# Side-chain replacements in a minibinder against a deazaflavin-dependent oxidoreductase

The target is a nitroreductase family deazaflavin-dependent oxidoreductase, or possibly one domain of it. Its site combines a greasy helical face (F13, P17, L20), strand residues V49 to L51, the neighboring G67, L68 and W74, and a helical stretch including V123 and E130.

Target sequence: MTLASRLLRTRWFVRAPIVLFRSGLGFLAGGRLLLLGHRGRSTGEARYVVLEVTDRPAPGSWVVVAGLGPRSQWYRNVVADPRVLVWVGRRRHVRSTARTLPPDDGARLLDEYASRYARGWAVLEPVLREWAEPLAAERGEADWRRVVPVVELTALGP

The binder is a 90-residue minibinder with four helices.

Starting sequence: LSPEARALLFLASFLRRARREDPDGAALPALAFLLEVAEDDDDDGPSSEERARRIIRRLRRAGLDSAARYFARYFRLFFGPDFDTSDIFR

Predicted complex (target, then binder):
Amino acid sequence: MTLASRLLRTRWFVRAPIVLFRSGLGFLAGGRLLLLGHRGRSTGEARYVVLEVTDRPAPGSWVVVAGLGPRSQWYRNVVADPRVLVWVGRRRHVRSTARTLPPDDGARLLDEYASRYARGWAVLEPVLREWAEPLAAERGEADWRRVVPVVELTALGP
Amino acid sequence: LSPEARALLFLASFLRRARREDPDGAALPALAFLLEVAEDDDDDGPSSEERARRIIRRLRRAGLDSAARYFARYFRLFFGPDFDTSDIFR
Repeated sequence: MTLASRLLRTRWFVRAPIVLFRSGLGFLAGGRLLLLGHRGRSTGEARYVVLEVTDRPAPGSWVVVAGLGPRSQWYRNVVADPRVLVWVGRRRHVRSTARTLPPDDGARLLDEYASRYARGWAVLEPVLREWAEPLAAERGEADWRRVVPVVELTALGP
Repeated sequence: LSPEARALLFLASFLRRARREDPDGAALPALAFLLEVAEDDDDDGPSSEERARRIIRRLRRAGLDSAARYFARYFRLFFGPDFDTSDIFR
């Protein structure tokens, strides 16, 4: 097996979930994952990221978390331009708006997620703490959950 | 069968199995985080293979051995036989 062949298989691994959602097969994730379409803040180019749905406050609303923190590219892009597209369940190409939740609301939703999905939280908490605790200390925040970006995606139509 | 179709079929099977066998578990959150990492443009970050190893190690450390072995098998199919996690499961 050549190096180029290995690299091509690696690229299809990271792109296959994106293709699956865009092809209308996102329902296989049972509403637990969504595909977010966002725009590059410098280029305007369409980009896509698969994210876990951490909460569903209403039928046309989904909550996601920036697992890499405030410097993550998709998060910075939706802050610059909150107009996004969502694929989730059987819904496709849903025009939506992104809003970063206030720190108290974000922290509450993380706590609710931890209660609901204890095994998932065991994976995510160390990942979040790794960058969030130093950042919280830098900002004088006693609760590291308050510096984690928690974003609500709300459909613009029915 | 094209590489695209193979990847899609594998992923569809993985999602169905994860939902049936570990519906509230760690498999889907770990997959989502790995995919978020893979999409992010991080010039100073580790390779996709090393990021996959980091997730598997964290699952192992959290006592989630079934999930860790699941992802070890999953990523071996995509990264090839040189993707080795035996040190994580010692």

All structures and binding outcomes here come from computation, and none has been measured. Each variant is compared with the parent sequence, meaning the best design up to that point. Replacements always refer to the binder.

## F79R

When F79R is introduced, the predicted complex is about as tight as before. In helix 4, the phenylalanine rests against target T10. Arginine hydrogen-bonds to that threonine but brings its positive charge near target R6, so gain and cost may cancel. The parent sequence keeps F79.

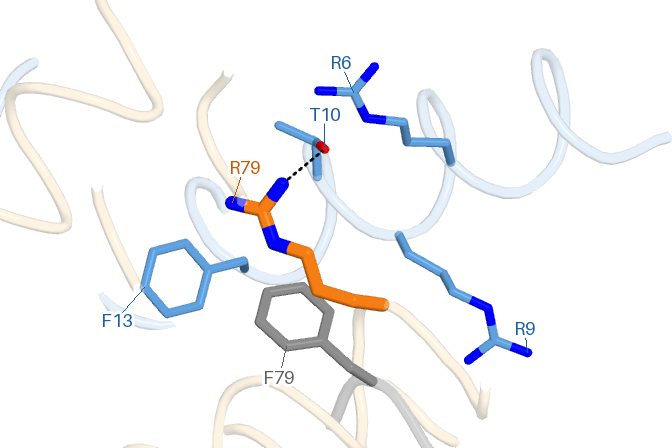
F79R near target R6, R9, T10 and F13, with the old side chain gray, the new one orange and target residues blue. These views use one predicted model apiece and draw its polar contacts as dashes; the discussion ignores those that don't recur across predictions.

## E36T

The sequence containing E36T is predicted to bind more loosely. From helix 2, E36 lies against target V49, L51 and W74, and hydrogen-bonds to W74 and the G67 backbone. Threonine touches only target L68 and is probably too short to reach those partners. E36 stays.

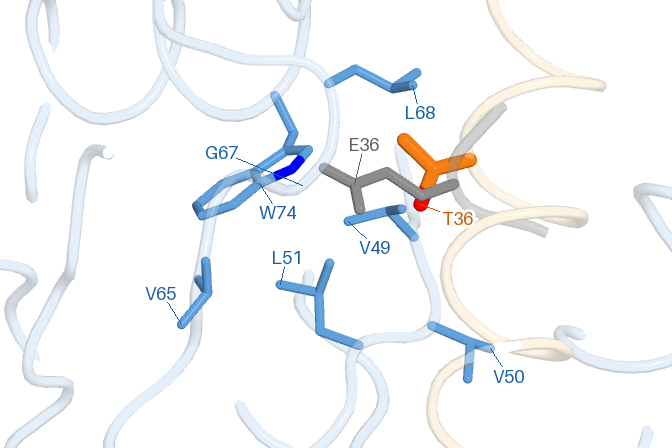
E36T with target V49, L51, G67, L68 and W74.

## L77M

The modelled complex with the L77M variant is about as tight as with the parent sequence. This helix 4 leucine hydrogen-bonds to target R9 through its backbone, whereas methionine only grazes R9. That bond seems to count for little, and the replacement is not kept.

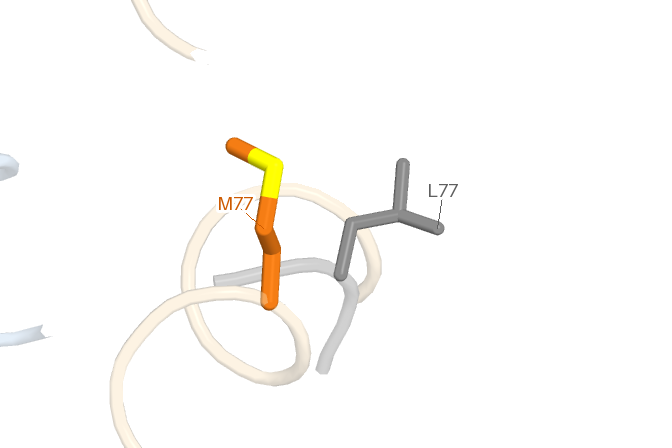
L77M, with no target residue close enough to be drawn.

## L28Q/E39W

Here's what L28Q/E39W does to this binder: it lowers predicted affinity. Both positions are in helix 2. Glutamine keeps the leucine's contacts with target R32 and L33 and adds A29. Tryptophan trades the glutamate's salt bridge with target R47, and its packing against Y48 and V49, for contact with V14 and P17. The lost charge pair is a plausible cause, but neither replacement is tested alone. Both are dropped.

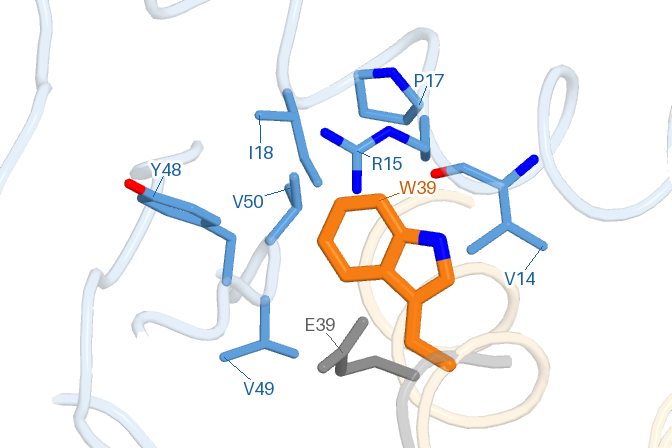
E39W with target V14, P17, Y48 and V49.

## L31Q

In silico, L31Q should lower affinity sharply. The helix 2 leucine only brushes target L33, yet with glutamine no reliable bound arrangement emerges. So slight a contact doesn't explain the loss; perhaps the leucine supports the binder's own fold. L31 stays.

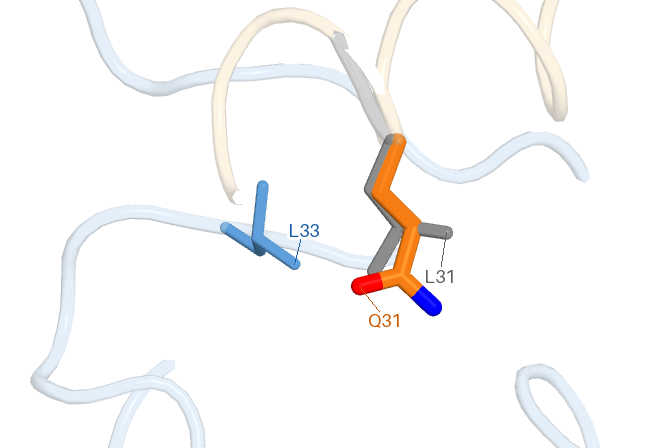
L31Q beside target L33.

## L15V/A26L

With L15V/A26L introduced, the computed complex is weaker. In helix 1, L15 touches target L20 and L28, while the shorter valine loses L20, keeps L28 and picks up A29. In helix 2, leucine settles against target G120 and V123, which alanine only skims. The binder's D22 and P23 also lose their bonds to target R119 and R32, although D24 now pairs with R119. Either replacement could be responsible, and neither is kept.

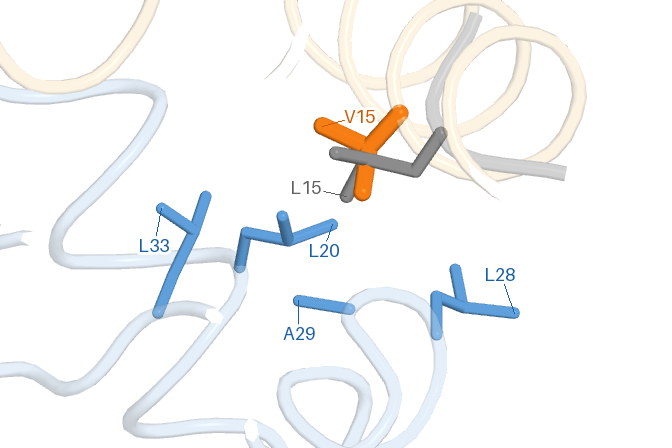
L15V with target L20, L28, A29 and L33.

## E36P

The sequence containing E36P is expected to bind far more loosely. No dependable docked structure is found. Proline cannot supply the glutamate's hydrogen bonds to target G67 and W74, and lacking a backbone NH, it may also distort helix 2. The parent sequence is unchanged.

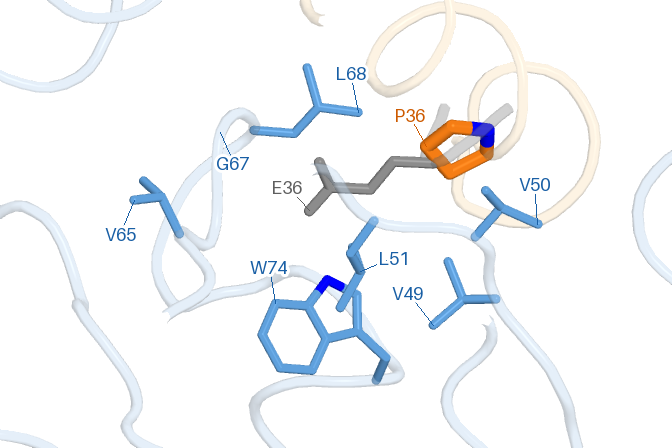
E36P with target V49, L51, G67 and W74.

## E36Y

The predicted complex with the E36Y variant is much less tight than with the parent sequence. Tyrosine preserves the packing against target V49, L51 and W74 and adds L68, but makes neither of the glutamate's hydrogen bonds. The binder's F33 also loses target L68, so the ring may be crowding its neighbors. E36 is retained.

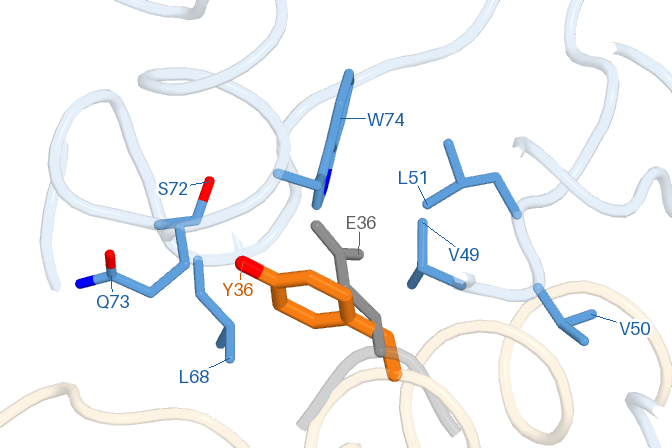
E36Y with target V49, L51, L68 and W74.

## L64V

Here's what L64V does: it leaves predicted affinity about the same. This loop leucine sits at the fringe of target R119, A122 and V123, and valine makes no lasting contact. There seems to be little to lose here, and L64 remains.

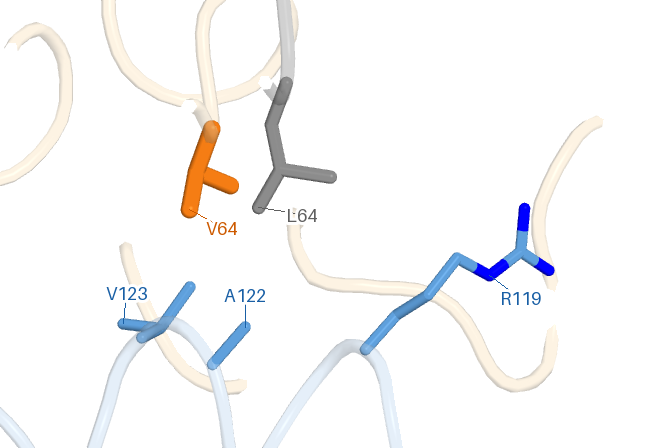
L64V near target R119, A122 and V123.

## L35G/D41Y

In silico, L35G/D41Y should reduce affinity. In helix 2, L35 packs against target P17 and V50, whereas glycine scarcely reaches V14 and V49. In the following loop, D41 only grazes target Q73, while tyrosine hydrogen-bonds to R11 and leans on R47. Glycine removes hydrophobic surface and tends to loosen helices, which may outweigh the new contacts, though the two effects aren't separated. Neither replacement is carried forward.

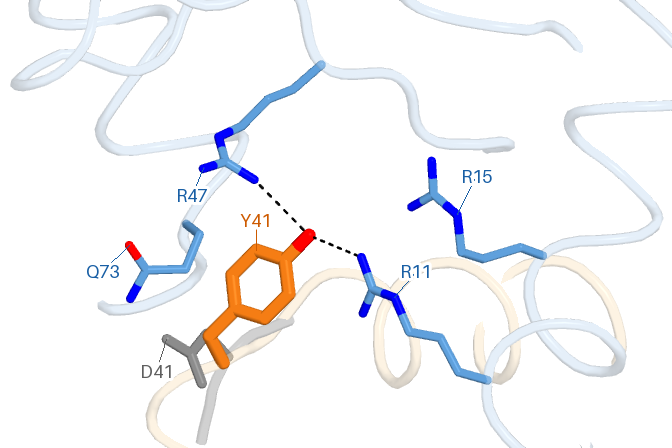
D41Y with target R11, R15, R47 and Q73.

## E36L

When E36L is introduced, the modelled complex is weaker. Leucine touches target V49 and L68 but gives up L51, W74 and the bond to G67. Threonine, proline, tyrosine and leucine all fall short here, which suggests that the pocket needs the glutamate's reach and hydrogen-bond acceptors together. E36 stays.

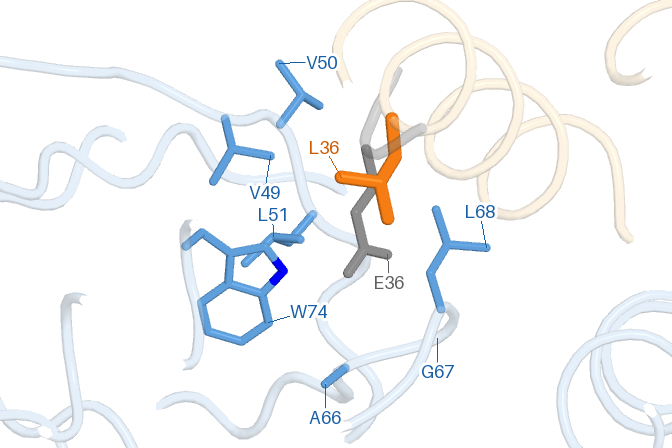
E36L with target V49, L51, G67, L68 and W74.

## R54S

The sequence containing R54S is predicted to bind about as tightly as before. In helix 3, R54 forms a salt bridge with target E130, and serine has no persistent contact. The binder's R58 also pairs with E130, which may make the first bridge dispensable. The parent sequence keeps R54.

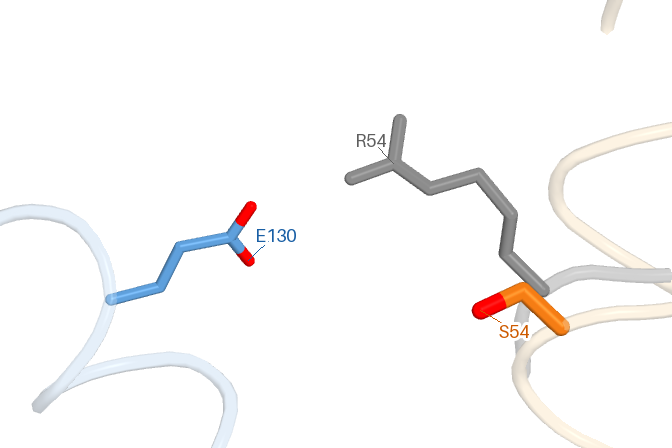
R54S near target E130.

## P29A

The computed complex with the P29A variant is tighter than with the parent sequence. Proline in helix 2 packs against target E52 and G120, while alanine only lightly touches E52 and Y113. In the preceding loop, the binder's D22 loses its salt bridge with target R119, but D24 gains hydrogen bonds to R32 and to the backbones of A118 and R119. Removing the rigid ring may let this loop seat better. P29A joins the parent sequence.

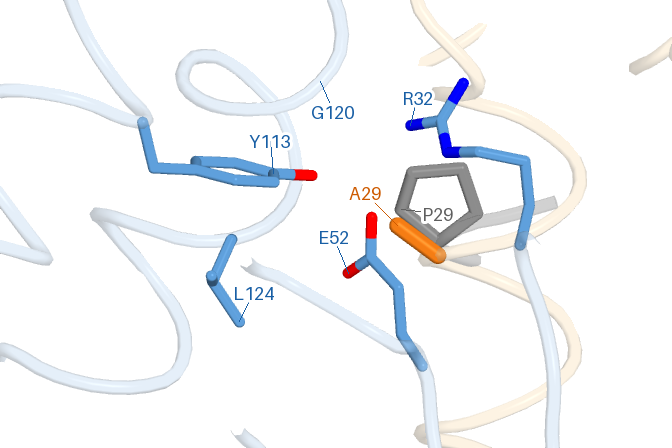
P29A with target R32, E52, Y113 and G120.

## F75M/L77R

Here's what F75M/L77R does to this binder: it raises predicted affinity greatly. Both positions are in helix 4. F75 touches target F13 in the starting design but has no consistent contact in the current parent sequence, and methionine restores that packing. At position 77, leucine and arginine alike only skim target R9. A flexible methionine fitting against the aromatic ring is an attractive explanation, but the arginine could act indirectly, so the credit belongs to the pair. Both are carried forward.

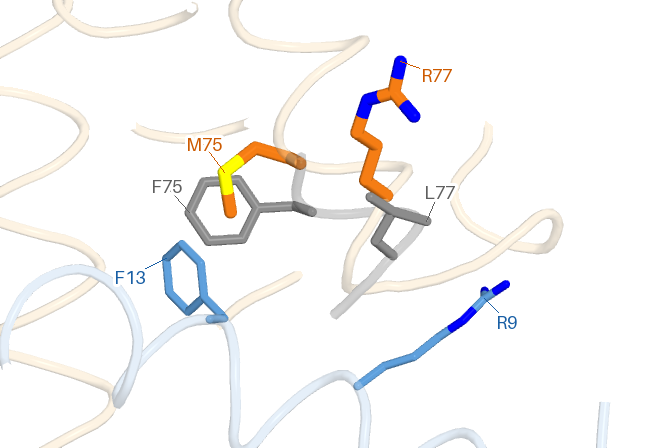
F75M/L77R with target R9 and F13.

## F33L

In silico, F33L should lower affinity substantially. From helix 2, phenylalanine spans target G67, L68 and V127. Leucine keeps V127 and adds L124 but loses the G67/L68 loop. The binder's L31 and L34 also come off target F13, and E36 off V49. The larger ring probably helps position the whole helix, and F33 stays.

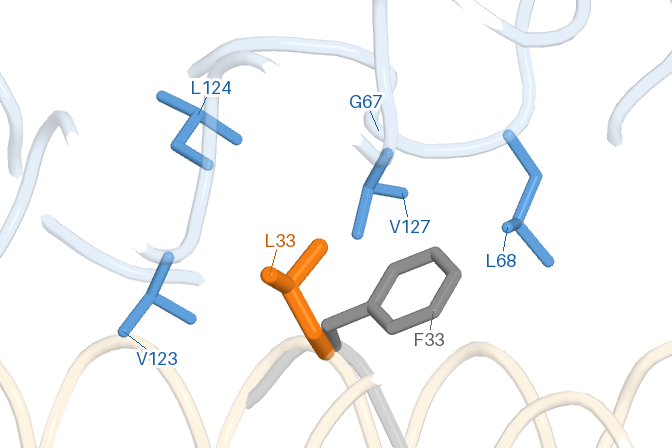
F33L with target G67, L68, L124 and V127.

## The resulting design

The best design carries P29A/F75M/L77R and is predicted to bind far more tightly than the starting sequence, with a confidently modelled interface.

Final sequence: LSPEARALLFLASFLRRARREDPDGAALAALAFLLEVAEDDDDDGPSSEERARRIIRRLRRAGLDSAARYFARYMRRFFGPDFDTSDIFR

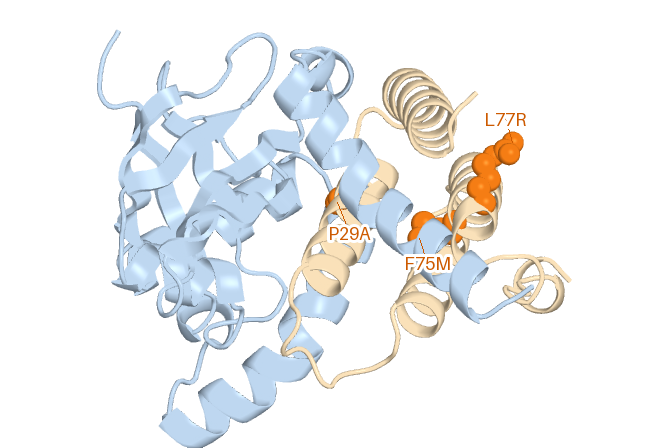
The whole final complex, with the target pale blue, the binder pale orange and side chains that differ from the start as orange spheres.

## What this target wants from a binder

The predictions favor an interface built around binder helix 2. Position 36 wants glutamate, hydrogen-bonded to target W74 and the G67 backbone. Position 33 wants a large aromatic ring bridging target L68 and V127, and position 31 prefers leucine to polar glutamine. At position 29, alanine is favored over proline, apparently to the benefit of the D24 loop.

Target F13 is the hydrophobic hub, surrounded in the final model by binder L31, L34, L35, A38, Y74, M75 and F78. Methionine at 75 is favored together with arginine at 77. Binder helix 1 covers target P17 and L20 with leucines, and binder E39 pairs with target R47.

Avoid threonine, proline, tyrosine or leucine at 36, leucine at 33 and glutamine at 31. Shrinking L15 or L35, or removing the charge at E39, also looks risky, though that evidence comes only from paired replacements. Positions 54, 64 and 79 tolerate the replacements tried, with no predicted gain.